Side-chain requirements of a minibinder against a Mycoplasma adenylyltransferase

A loop tyrosine, lying against the binder's first helix, was the most distinctive residue of the site on pantetheine-phosphate adenylyltransferase from an unclassified Mycoplasma. All structures and binding outcomes described here were predicted by computation, and none was measured.

Target sequence: MAKFQTQRAILAGSFDPWHEGHQSVLEAGLEIFTQVIVLVANNPTKKQTPMSLRLAQVQKKVRHPRAVVKSLTQGYVADFARQAGINFLIRGVRGDADWNYERELALANQKINPNLKTIFFLAKPEQASLSSSALRPNID

Starting minibinder, 74 residues: MTPEERREEIKALVEELIRAQVAEEDRPEALREAEEIIEAMPAGADIIVAFAAVRPVVDRMRRRARRRARRRAR

Structure prediction before any mutation:
Amino acid sequence: MAKFQTQRAILAGSFDPWHEGHQSVLEAGLEIFTQVIVLVANNPTKKQTPMSLRLAQVQKKVRHPRAVVKSLTQGYVADFARQAGINFLIRGVRGDADWNYERELALANQKINPNLKTIFFLAKPEQASLSSSALRPNID
Amino acid sequence: MTPEERREEIKALVEELIRAQVAEEDRPEALREAEEIIEAMPAGADIIVAFAAVRPVVDRMRRRARRRARRRAR
Repeated sequence: MAKFQTQRAILAGSFDPWHEGHQSVLEAGLEIFTQVIVLVANNPTKKQTPMSLRLAQVQKKVRHPRAVVKSLTQGYVADFARQAGINFLIRGVRGDADWNYERELALANQKINPNLKTIFFLAKPEQASLSSSALRPNID
Repeated sequence: MTPEERREEIKALVEELIRAQVAEEDRPEALREAEEIIEAMPAGADIIVAFAAVRPVVDRMRRRARRRARRRAR
């Protein structure tokens, strides 16, 4: 009998720059998957931060031993997933407007790679800033 | 698949997004703007990046449609 497969996921985007929302999705994914590949893709604008700088910034922020940062200079994330034997893409969703958009994106990716399943994590307020938010303006 | 063939596939998938999310009367404008955005993108861009670039167009058209619906319901 074959052993259980390692469960890996892809968190893909431009990450220009990587922010707390991306970090929350990564952390949620690492609770489920044995590895998350953070896949840095090309930005669609000519004024994008260069790939090398985005990759370096993401590498500085992503410090988990089960998170691996990689770049995708061309081609589909969905094809990268197929070639790597990874069937899961993870994303965050903030509300109903996001859900409509994210559903269509997941369907588009599935048309490119029928085996690619998208898992959504609901976004919530960032808890890392609680000590900062406890500061009060000094009022007379 | 060549970069040009991929770009055409991306256009078709973005068209599906617009047809799914944008009211019929706004679709011609949305499709024109989306095509301009996709044509300006670097070769080899992924669908996640392409959808993100087009999303502001879709969001604006959806807001416009909601405003029309509210006016008609008064």

That tyrosine, target Y76, touched binder R6, E9, I10 and D46. The binder's first helix also followed the target's helical surface from N100 to I112. A binder loop met target P44 and G75, and the third helix placed F51 among target Y101, E104, L105 and A108. Each variant was made from, and compared with, the best design so far, termed the baseline.

L13I/I48D sharply decreased predicted affinity. Binder L13 had packed against target A108, K111 and I112, and isoleucine no longer reached K111. At binder position 48, aspartate kept the contact with target L105 but lost V77. Placing a carboxylate beside these hydrophobic residues probably carried a desolvation cost, although either mutation could have contributed.

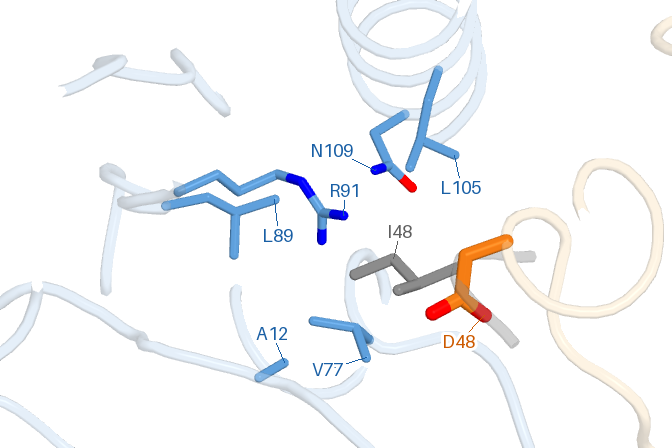
I48D near target V77, R91 and L105, with the old side chain in gray, the new one in orange and target residues in blue. Here and below, any dashes link polar atoms that lie close in one sampled model; some don't hold up in repeat predictions, and the text doesn't count them.

A45P/I48S increased predicted affinity. Binder A45 had made no persistent contact, whereas proline packed against target P44 and may have stiffened the binder loop. Serine at position 48 retained target L105 and gave up V77, suggesting that a large hydrophobic group was unnecessary there. Nearby, binder I47 exchanged target L105 for Y76. The mutations were not tested separately, and both entered the baseline.

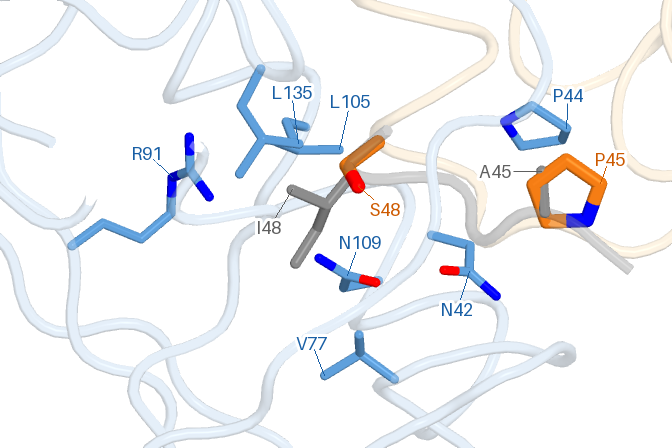
A45P and I48S, with target P44, V77 and L105 among the surrounding residues.

With E9L/D46N, predicted affinity fell steeply, and the binder could not be placed reliably. Binder E9 had hydrogen-bonded to target Y76, while D46 had packed against target Y76 and V77 and bonded to the V77 backbone. Leucine cannot make a side-chain hydrogen bond, and asparagine is a weaker acceptor than aspartate, so both polar anchors in this region may have suffered.

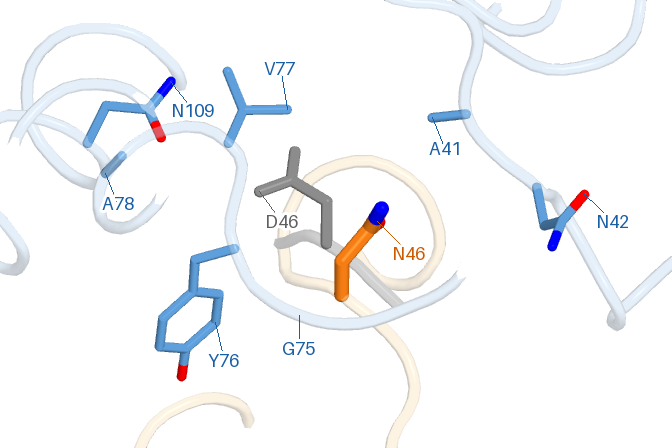
D46N beside target G75, Y76 and V77, with the variant laid onto the earlier design's pose.

Q21L/A73G was expected to enhance affinity. Leucine at binder position 21 packed against target N100 and E104, as glutamine had, perhaps covering their side-chain carbons at a lower desolvation cost. Position 73 had no lasting target contact with either residue. Elsewhere, binder R62 gained a salt bridge to target D98, though binder D59 also approached that like charge. The source of the gain remained uncertain, and this variant became the baseline.

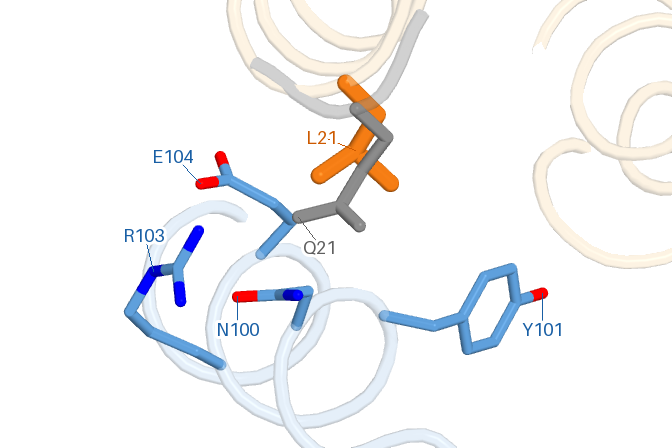
Q21L alongside target N100, Y101, R103 and E104.

E16K/F51Y produced a large decrease in predicted affinity and left no dependable model of the complex. Binder E16 had formed a salt bridge with target K111, which lysine would replace with a pair of positive charges. Tyrosine added a hydroxyl to the binder's F51 ring, which had been packed among target Y101, E104, L105 and A108. Repulsion, crowding or both could account for the result.

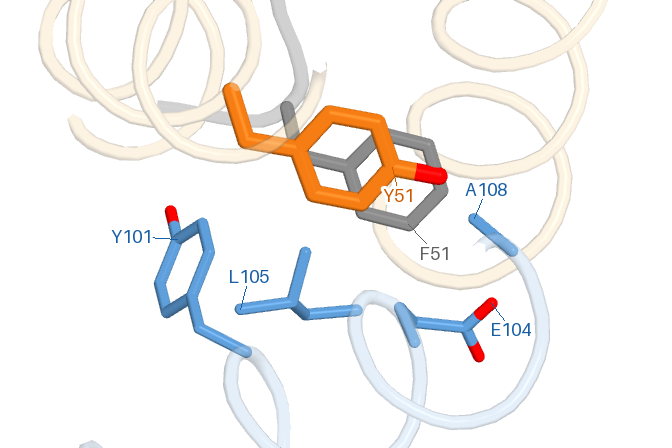
F51Y among target Y101, E104, L105 and A108.

Predicted affinity decreased with I47L/V49T. Leucine kept the contacts of binder I47 with target Y76 and I112 and added L105, A108 and N109. Threonine at position 49 kept target N43 and added P44. Farther away, binder R62 lost its salt bridge to target D98, and the D59 repulsion disappeared too. The broader local packing therefore brought no net benefit, and the contacts did not clearly explain the decline.

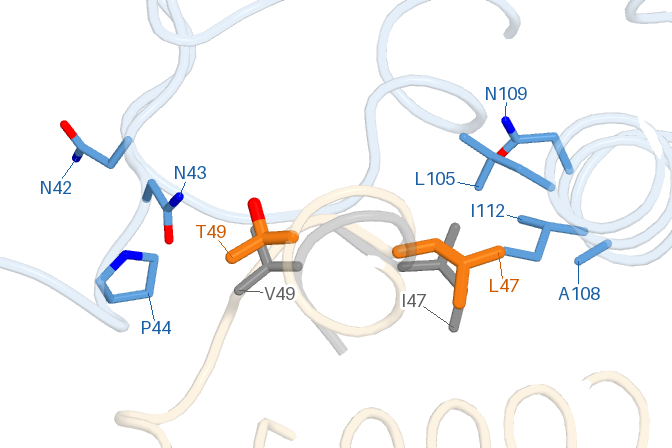
I47L and V49T, with target N43, P44, L105, A108 and I112.

R6L/I47A was expected to reduce affinity greatly, and its binding position was unresolved. Binder R6 had lain against target Y76, and I47 had touched both Y76 and I112. Alanine was probably too short to span those residues, while leucine removed a long, charged neighbor of the tyrosine ring.

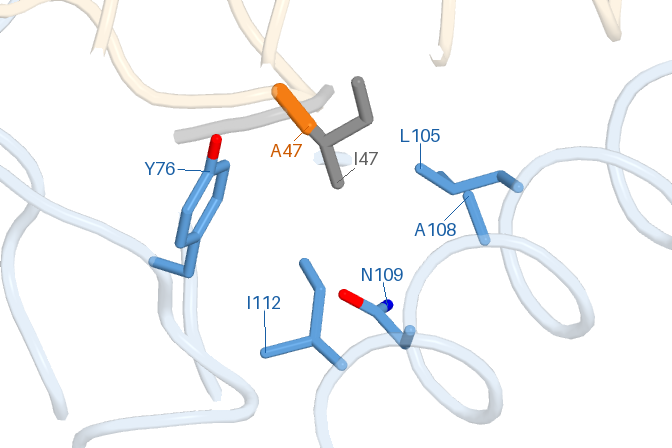
I47A near target Y76, A108 and I112.

For F51A/R55P, predicted affinity dropped markedly and no credible bound arrangement emerged. Alanine removed the binder ring that had rested against target Y101, E104, L105 and A108. Proline removed the side chain of binder R55, which had paired with target D98 and packed on Y101. Lacking an amide hydrogen, it may also have distorted the third helix.

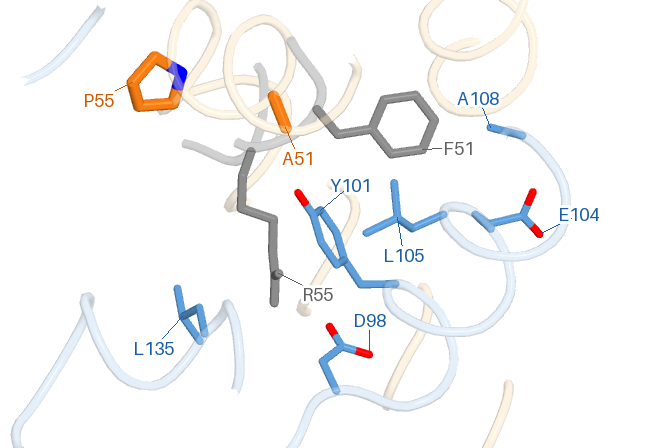
F51A and R55P near target D98, Y101 and L105, with the variant superimposed on the earlier design's pose.

E9R/L21A strongly decreased predicted affinity. Arginine at binder position 9 abandoned target Y76, instead bonding to the K111 backbone and packing against I112. Alanine at position 21 no longer held contact with target N100 or E104. The new interactions, including a bond from the binder R6 backbone to Y76, apparently did not compensate for losses at both ends of the first helix.

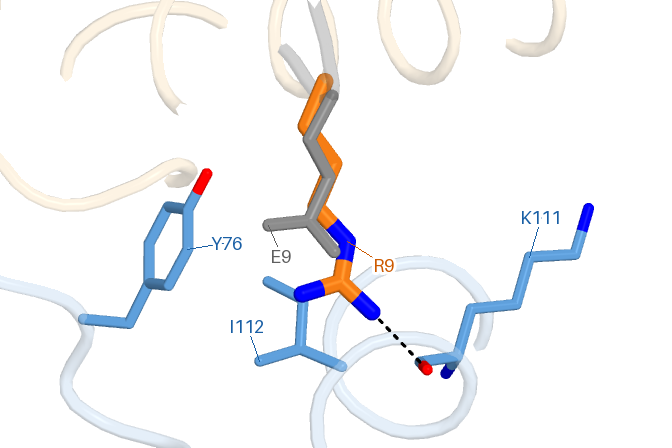
E9R with target Y76, K111 and I112.

A large reduction in affinity was expected from S48V/R62T. Valine touched target L105 just as binder S48 had, while threonine at position 62 lost the salt bridge to target D98. Binder E9 also lost packing against target Y76, and L13 and E16 against K111. The branched valine may have shifted the fit, but its effect could not be separated from that of the missing charge pair.

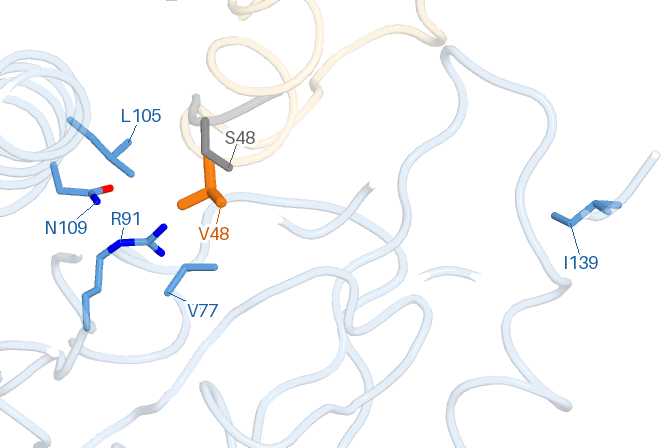
S48V near target V77, R91, L105 and N109.

P45A/A52L left predicted affinity essentially unchanged, and the baseline was retained. Alanine at binder position 45 only grazed target P44 and Y76. Leucine at position 52 reached target I139, but the bond from its backbone to target Y101 was lost, as was F51 packing on that ring. Binder V58 and D59 picked up contacts with Y101, so gains and losses may have balanced.

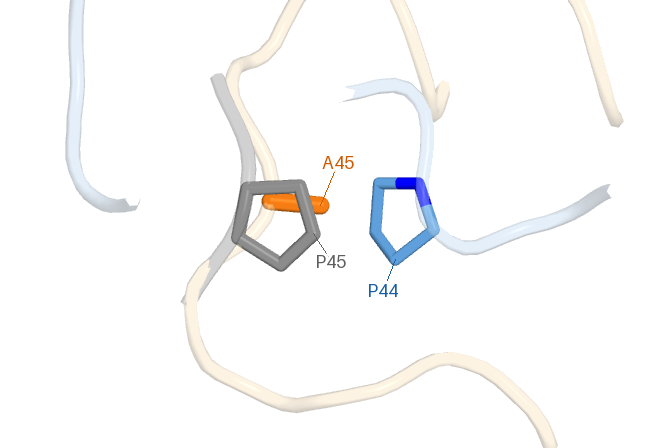
P45A beside target P44.

M41S/F51I lowered predicted affinity considerably, with no trustworthy placement on the target. Serine shortened binder M41, which had rested against target T45. Isoleucine kept position 51 hydrophobic, but its branched shape probably could not reproduce the flat ring's fit between target Y101 and A108. Neither explanation was tested alone.

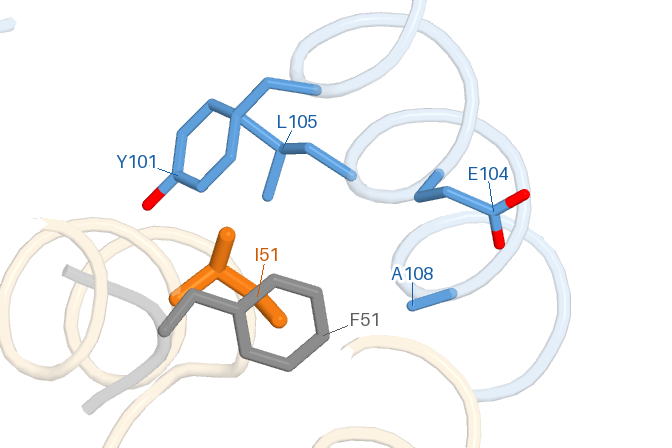
F51I amid target Y101, E104, L105 and A108.

L17H/P45L was expected to reduce affinity. Histidine at binder position 17 still packed against target E104, and leucine at position 45 against P44, while binder A20 lost touch with E104. The bulky, polar imidazole may have fitted poorly beside the target helix, but these modest contact changes offered little explanation.

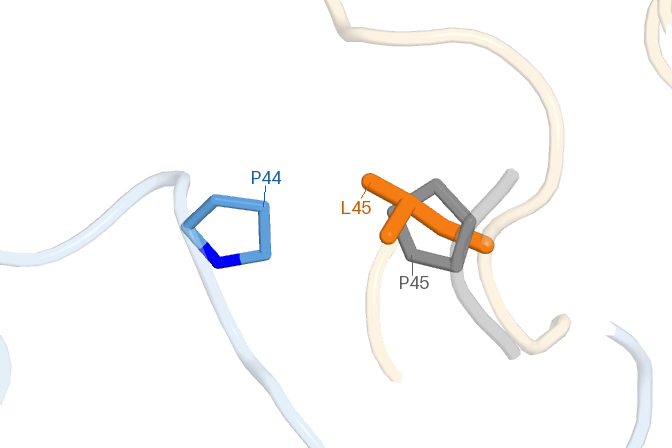
P45L next to target P44.

S48N/R55D caused a steep fall in predicted affinity, and the bound orientation became uncertain. Aspartate put a negative charge where binder R55 had paired with target D98 and covered Y101, making repulsion likely. Asparagine also introduced a larger polar group where binder S48 had met target L105.

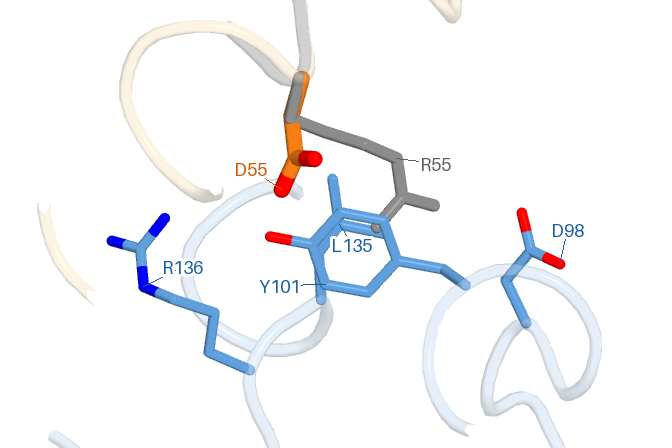
R55D near target D98, Y101 and R136, with the variant overlaid on the earlier design's pose.

Little change in predicted affinity followed L17A/P45M, which was not carried forward. Alanine at binder position 17 preserved the contact with target E104. Methionine at position 45 merely brushed target P44, G75 and Y76. Unless the effects cancelled, neither the bulk of L17 nor the ring of P45 was essential.

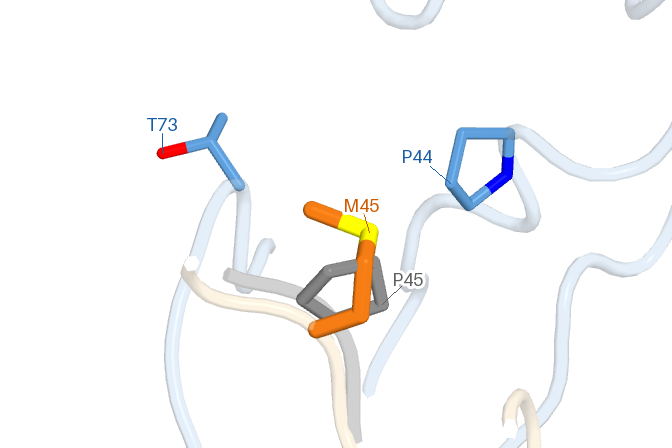
P45M with target P44 and T73.

E9R/F51L was expected to reduce affinity severely and yielded no well-defined complex. Arginine again replaced the binder glutamate that bonded to target Y76, and leucine removed the aromatic ring beside target Y101 and L105. E9R had still allowed a modelled complex when paired with L21A, which hinted that the phenylalanine mattered for seating the binder.

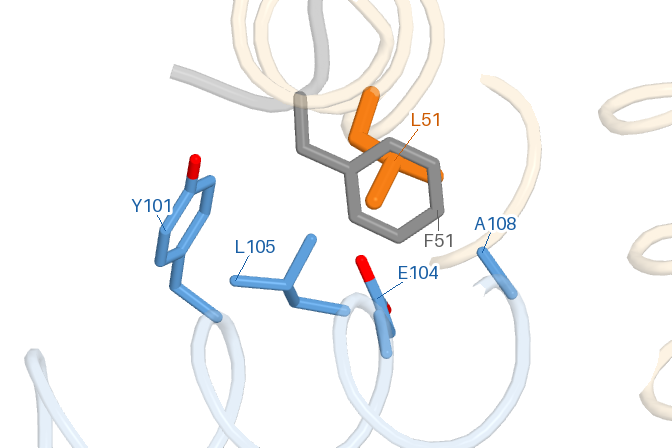
F51L facing target Y101, E104, L105 and A108.

P45A/A52P greatly decreased predicted affinity. Alanine at binder position 45 lost contact with target P44. Proline at position 52 scarcely met target Y101, to which the A52 backbone had bonded, and binder E16 lost packing against target K111. Because P45A had been tolerated alongside A52L, the proline was the likely cause, probably through distortion of the helix next to F51.

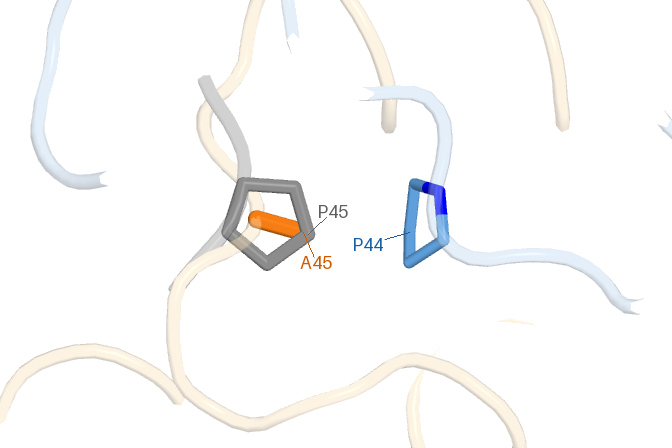
P45A and the neighboring target P44.

The best design overall carried Q21L/A45P/I48S/A73G. It had higher predicted affinity than the starting binder and a confidently modelled interface.

Final sequence: MTPEERREEIKALVEELIRALVAEEDRPEALREAEEIIEAMPAGPDISVAFAAVRPVVDRMRRRARRRARRRGR

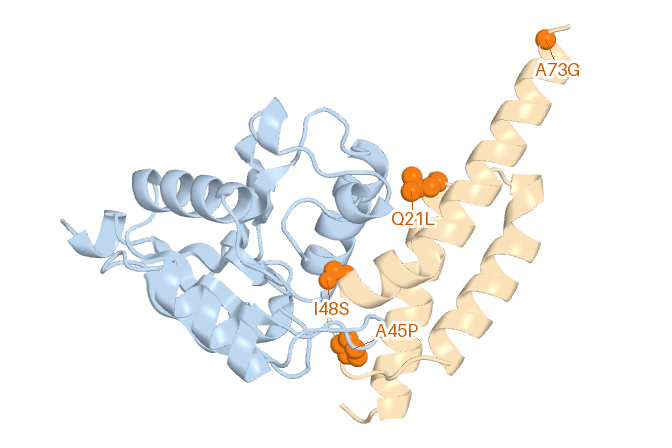
The whole final complex, with the target in pale blue, the binder in pale orange and side chains that differ from the start as orange spheres.

Because mutations came in pairs, the preferences at individual positions remained inferences. The predictions favored phenylalanine at binder position 51, against target Y101, E104, L105 and A108, as every variant replacing it fared much worse. Around target Y76 and V77, they favored hydrogen bonding from binder E9 and D46, supported by R6 and a hydrophobic I47 that also reached target I112. Complementary charges were preferred at the edges, with binder R55 and R62 facing target D98 and binder E16 facing target K111.

Leucine suited binder positions 13 and 21 along the target helix, and a small serine suited position 48 beside target L105. Positions 17, 45 and 52 allowed some variation. The predictions argued against reversing the paired charges, placing aspartate, asparagine or valine at position 48, shortening I47, or introducing proline into the third helix where it passed target Y101.